# Minibinder variants against a Campylobacter regulator

The target was a putative transcriptional regulator from Campylobacter, or possibly one domain of it.

Target sequence: MNGEFLTTKQVKELYGWCDTTLWRYVNAGYIEKFKLGPRTVLYSKASIDKFIASAVKVTPSGSKSC

Starting minibinder, 88 residues: SEAALRASAIDNLEMLIAIVEEAANDPNAAYDEDSTESAFSNIRSIRKKTKSKSLRRLLRRSFKLIIRLIRKAGDSFLLRLAPKAFLQ

Predicted structure:
């Protein structure tokens, strides 16, 4: 099992998303969020890779909101 | 531009209100410390930059709601962030 988990900072650095874009993807159910503590969350790298792989060719319009 | 400032403010407020509302209503809620702090910082920066009185009014009203929700949640970290953002 690939158990790699990313912090918000790592996700932002790797994929170029701002906080609000990442938050919206999690709300939509595209990305899995895991609670490590009350103020610490991690994101499944597998869920992100699956989300990106399943995407049909789209314009990355959500990154502007930062 | 003022349109860009307003759009960014609304976006950050939506996220922040959702975070504090969940914290107030769900004892098992979790949020990311850094992104929550960044949201407060972004809104404070927008408040300083904007020339729009209507946007400043929206921000003031939104912060009153946010502070109320943080007090309901009893979260000391959020409470420390909210006063600083509000007092600047």
């Amino acid at each position: 099992m690939n158990g790699e988990f990313l912090t918000t900072k790592q996700v932002k650095e790797l994929y170029g998303w701002c906080d609000t874009t990442l938050w919206r993807y999690v709300n939509a159910g595209y990305i899995e969020k895991f609670k490590l503590g009350p103020r610490t969350v991690l994101y499944s790298k597998a869920s992100i890779d699956k989300f990106i792989a399943s995407a049909v060719k789209v314009t990355p319009s959500g990154s502007k909101s930062c | 531009s003022e349109a860009a400032l307003r759009a960014s403010a609304i976006d950050n407020l939506e996220m922040l209100i959702a975070i504090v509302e969940e914290a107030a209503n769900d004892p098992n809620a979790a949020y990311d410390e850094d992104s929550t702090e960044s949201a407060f910082s972004n809104i404070r920066s927008i408040r300083k930059k904007t020339k729009s009185k209507s946007l400043r009014r929206l921000l003031r009203r939104s912060f009153k709601l946010i502070i109320r929700l943080i007090r309901k949640a009893g979260d000391s970290f959020l409470l420390r962030l909210a006063p600083k953002a509000f007092l600047q």

The site on the target included helical residues (T8, D19, T20, W23, R24), a stretch of strands and loop from K33 to Y43, and the C-terminal tail (K64 to C66). All structures and outcomes here were predicted by a model, without experimental confirmation.

Each mutant was compared with the parent sequence, meaning the best design up to that point.

## 1. Y31I

Binder loop residue Y31 made backbone hydrogen bonds with target P38 and T40 and lay against R39. With isoleucine, predicted affinity was essentially unchanged, and the substitution was not kept. Of those contacts only the P38 bond survived, but new ones, including hydrogen bonds from binder D32 and S35 to target Y43 and D19, may have compensated.

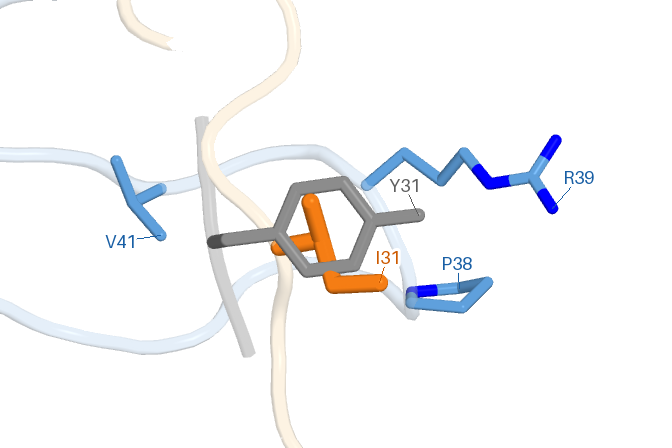
Y31I with target P38, R39 and V41, showing the old side chain in gray, the new in orange and target residues in blue. Each close-up shows one of several predicted models, with close polar atoms joined by dashes; the text counts only contacts that most of the models share.

## 2. M15L

M15, in the binder's first helix, rested against target D19, T20 and W23. Leucine lowered predicted affinity, so methionine stayed. The mutant could not be placed reliably on the target, perhaps because a branched side chain fitted this surface less well than flexible methionine.

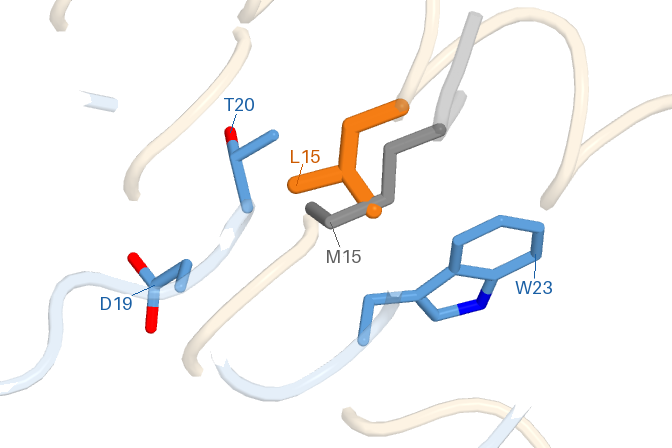
M15L with target D19, T20 and W23.

## 3. M15Y

Tyrosine replaced the same methionine beside target D19, T20 and W23. Predicted affinity was lower, and the parent sequence stood. No dependable complex emerged; the rigid ring may have been too bulky here.

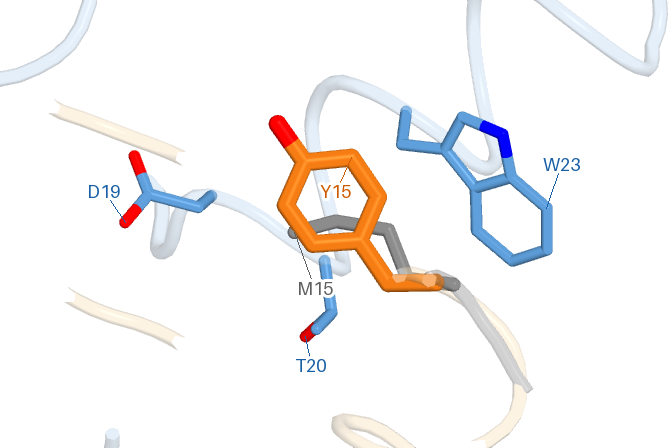
M15Y beside target D19, T20 and W23.

## 4. D11V, N12G and D32L

Binder D11 hydrogen-bonded to target T20 and S65 and formed a salt bridge with R24. Binder N12 only grazed the target, while D32 bonded to target T8 and touched V41. Predicted affinity was much lower for this mutant, which was discarded. Its binding mode was uncertain. Lost polar contacts were a plausible cause, but no single substitution could be blamed.

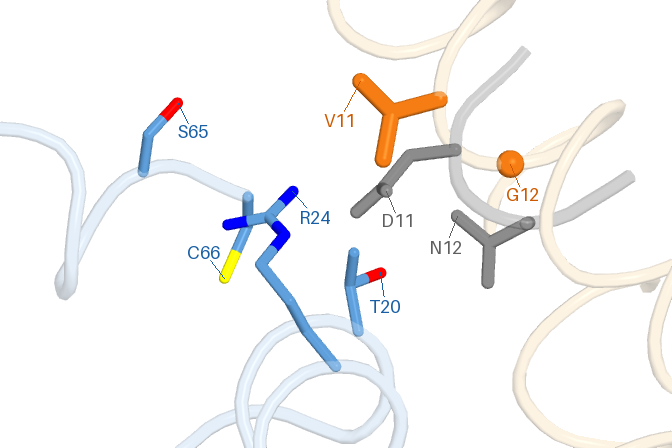
D11V and N12G with target T20, R24, S65 and C66.

## 5. F77W

F77, in the binder's fourth helix, leaned on target R39. Tryptophan gave higher predicted affinity, and F77W entered the parent sequence. W77 met the same arginine, and its larger, electron-rich ring probably offered a better surface for the positively charged side chain.

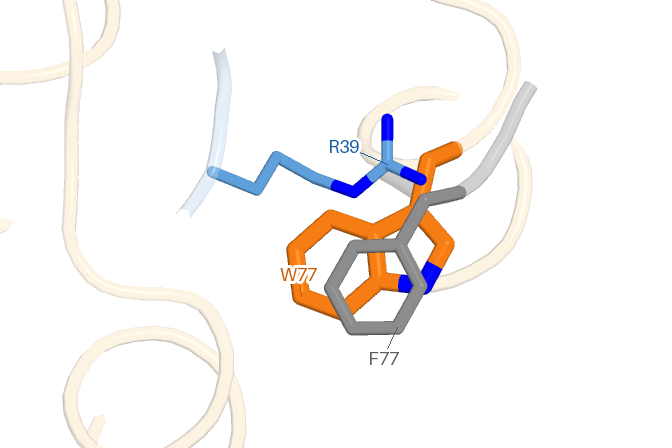
F77W with target R39.

## 6. A29I, E33D and S35D

Binder A29 brushed target K35 and P38, and binder S35 touched target D19. Binder E33 engaged target R39 through a backbone hydrogen bond, packing and a salt bridge. Together the substitutions made predicted affinity far lower, and none was kept. The model found no convincing placement. Repulsion between binder D35 and target D19 was one possible cause, though not tested alone.

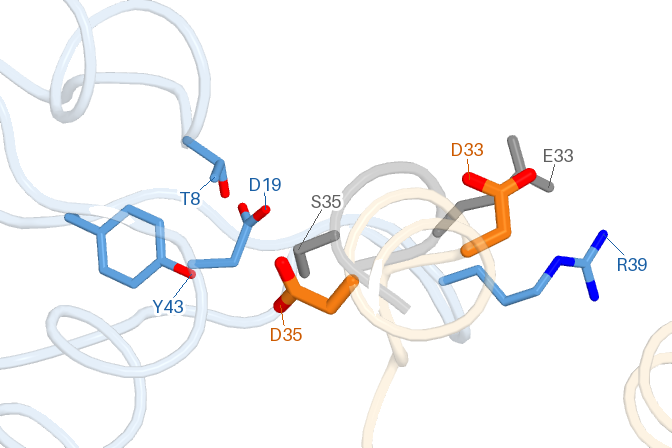
E33D and S35D overlaid on the parent's pose, with target T8, D19, R39 and Y43.

## 7. E33A

This substitution removed the binder carboxylate paired with target R39. Predicted affinity stayed about level, so the parent sequence was retained. A33 preserved the backbone bond and packing, while binder D75 gained a salt bridge to R39, possibly standing in for the glutamate.

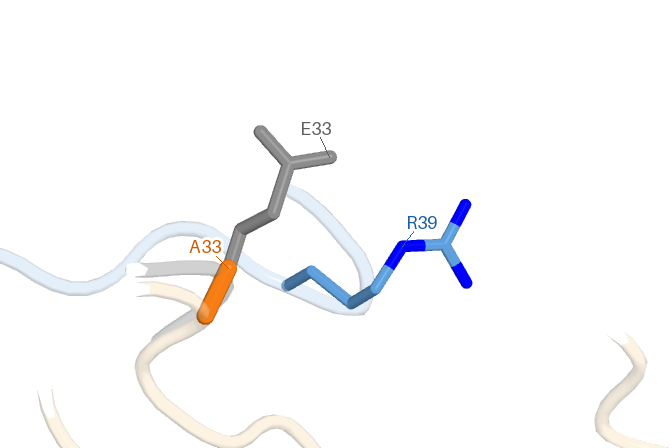
E33A with target R39.

## 8. D11P, A29I and E33L

Binder D11 contacted target T20 and R24, binder A29 skimmed target K35 and P38, and binder E33 held target R39. The mutant had lower predicted affinity and was set aside. Its contacts could not be assigned reliably. Proline may have disturbed the first helix, although the other substitutions could also have contributed.

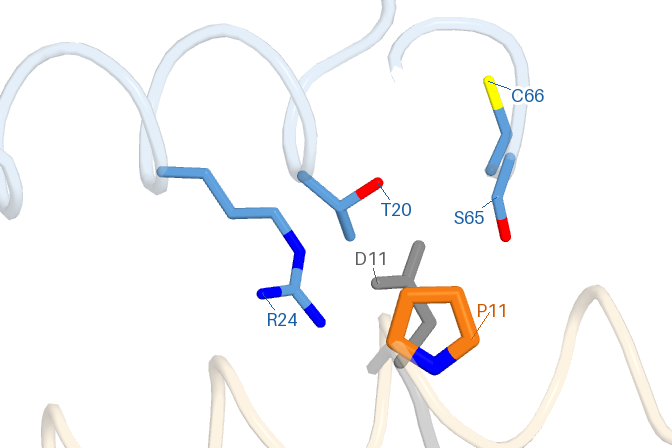
D11P with target T20, R24, S65 and C66.

## 9. L5R, D11S and E33A

Binder L5 had no consistent target contact, whereas D11 bonded to target T20 and R24, and binder E33 to target R39. Predicted affinity was much higher, and all three substitutions joined the parent sequence.

Binder R5 also lacked a stable contact, and A33 kept its backbone bond. Binder S11 touched target T20 and hydrogen-bonded to R24 and the S65 backbone. Binder S8 and N12 gained bonds to target S65 and C66, and binder E14 exchanged a salt bridge with target R24 for contact with W23. A small serine may have let the helix engage the target's tail more closely, but D11S was never tested alone.

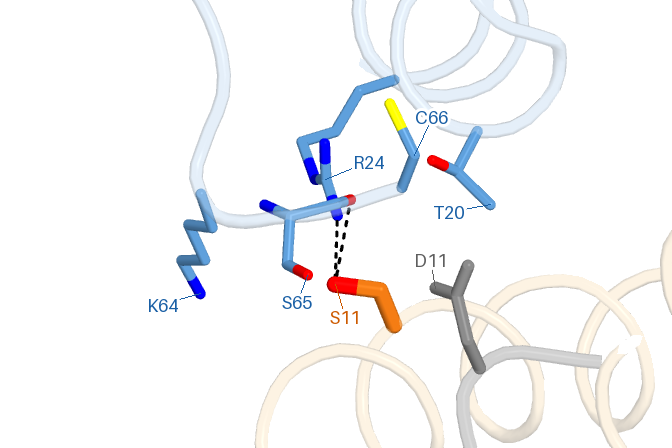
D11S with target T20, R24, K64, S65 and C66.

## 10. A7S, E14K and N42Y

Binder A7 and N42 lightly touched target S65 and C66, respectively, and binder E14 lay against target W23. Predicted affinity came out far lower, leaving the parent sequence in place. No trustworthy arrangement was found. Lysine near target R24 might have been repelled, or tyrosine might have crowded the tail.

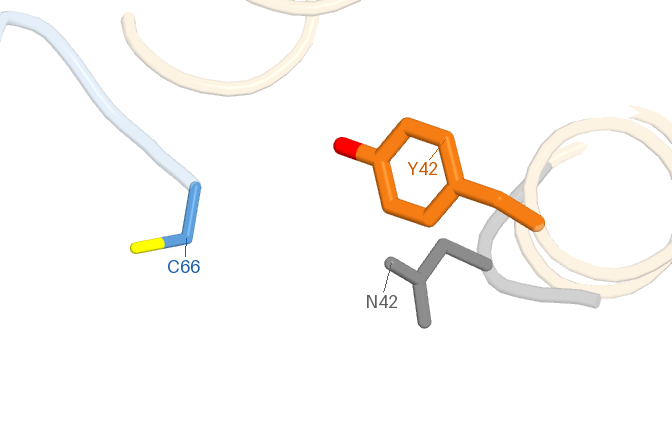
N42Y superimposed on the parent's pose, with target C66.

## 11. D75E

Binder loop residue D75 formed a salt bridge with target R39. Glutamate lowered predicted affinity sharply and was not adopted. E75 made no lasting target contact, and binder A30 lost its contact with target P38. Because the charge was the same, side-chain length and geometry probably mattered.

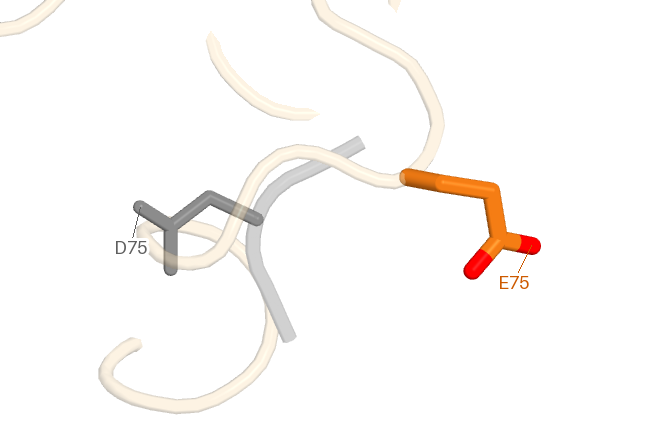
D75E, with the parent binder laid onto the mutant's pose.

## 12. A18L

A18, in the binder's first helix, sat against target W23. With leucine, predicted affinity was much lower, so alanine remained. L18 still touched W23, but binder M15 lost contact with target D19, suggesting that the added bulk shifted the helix.

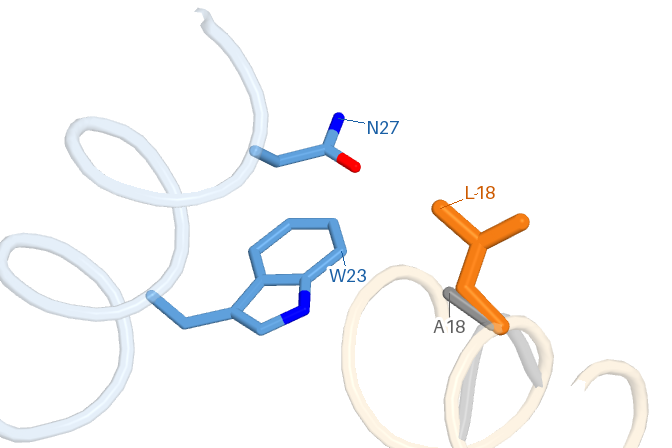
A18L with target W23 and N27.

## 13. M15I

Isoleucine replaced the binder methionine spanning target D19, T20 and W23. Far lower predicted affinity ruled this mutant out. As with leucine and tyrosine, its position on the target was unresolved, consistent with a need for a long, flexible, unbranched side chain.

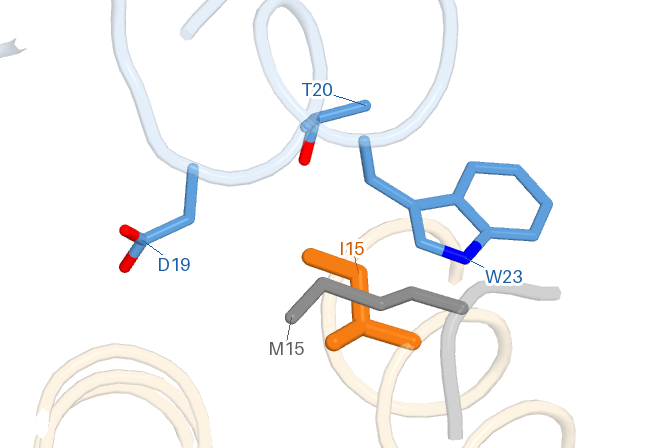
M15I with target D19, T20 and W23.

## 14. A18G

Glycine removed the binder methyl group that touched target W23. Predicted affinity was higher, and this mutant became the parent sequence. G18 scarcely reached W23, but binder I19 now lay against that ring, and binder E22 formed a salt bridge with target K33. Binder E14 and N28 lost contacts with target W23 and K35. Taken with A18L, this suggested that less bulk let the helix settle around the tryptophan, despite glycine's usual cost to helix stability.

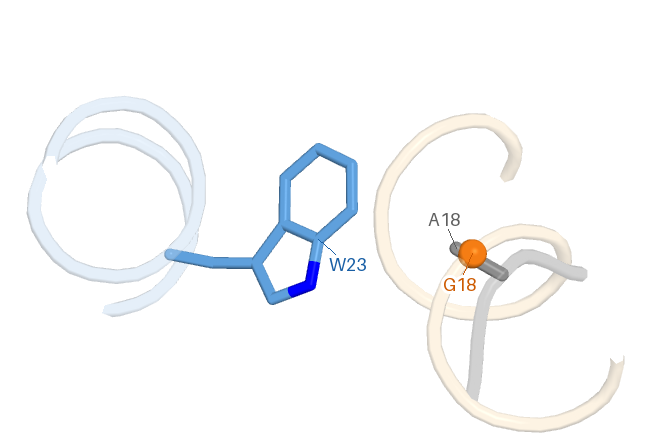
A18G with target W23.

## 15. N12F

Binder N12 hydrogen-bonded to the backbone of target C66. Phenylalanine made predicted affinity much lower and was dropped. The complex could not be modelled with confidence, possibly because the nonpolar ring could not supply that bond.

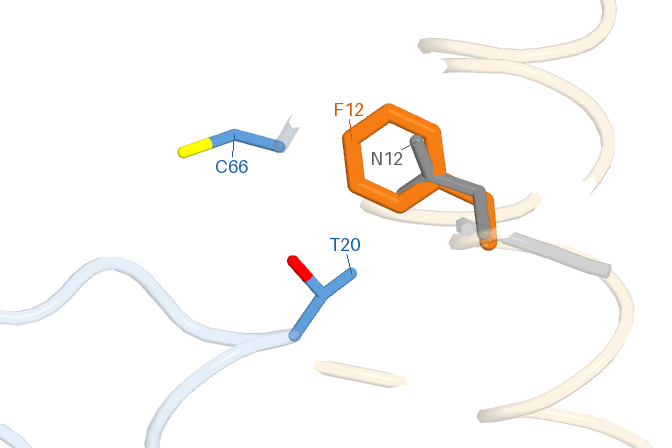
N12F overlaid on the parent's pose, with target T20 and C66.

## 16. N12H

Histidine replaced the same asparagine bonded to target C66. Predicted affinity was about the same, and the parent sequence kept N12. H12 maintained the bond and added packing against target T20 and C66, while binder S8 lost its bond to target S65. A ring was therefore tolerated, apparently provided that it could hydrogen-bond.

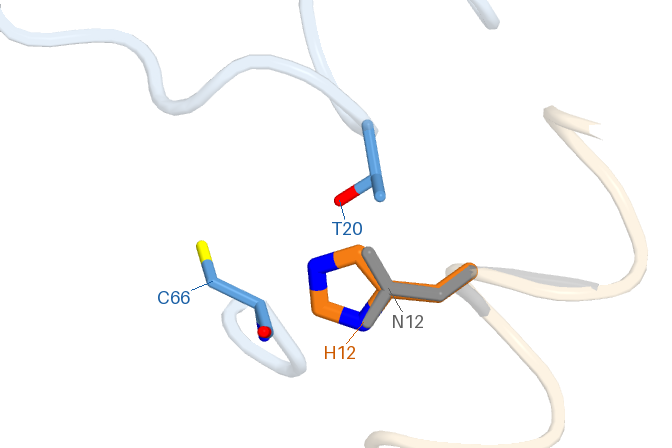
N12H with target T20 and C66.

## What this target wants from a binder

Mutant 14 ranked best overall, carrying L5R, D11S, A18G, E33A and F77W. Its interface was modelled confidently, and its predicted affinity was far higher than that of the starting design.

Final sequence: SEAARRASAISNLEMLIGIVEEAANDPNAAYDADSTESAFSNIRSIRKKTKSKSLRRLLRRSFKLIIRLIRKAGDSWLLRLAPKAFLQ

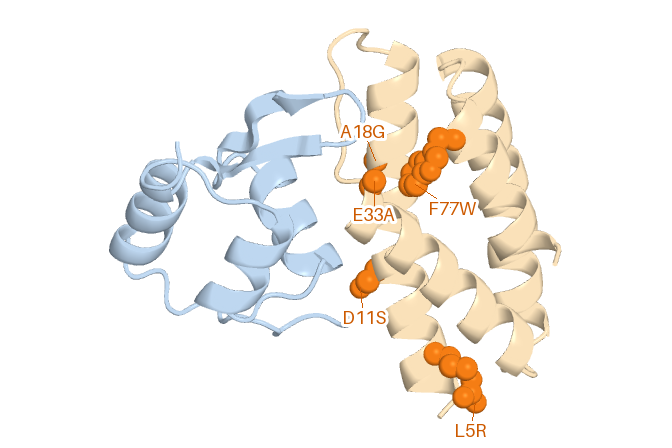
The final complex, with the target pale blue, the binder pale orange and side chains differing from the start as orange spheres.

Along the binder's first helix, the predictions favored methionine at 15 against target D19, T20 and W23, and glycine at 18, with neighboring I19 meeting W23. Toward the target's tail, they favored a hydrogen-bonding residue at 12, either asparagine or histidine. Serine at 11 was supported only in combination.

Around target R39, they favored tryptophan at binder position 77 and aspartate at 75. Binder positions 31 and 33 hydrogen-bonded through their backbones and tolerated isoleucine and alanine, respectively.

The predictions argued against branched or aromatic residues at 15, added bulk at 18, phenylalanine at 12 and the longer glutamate at 75.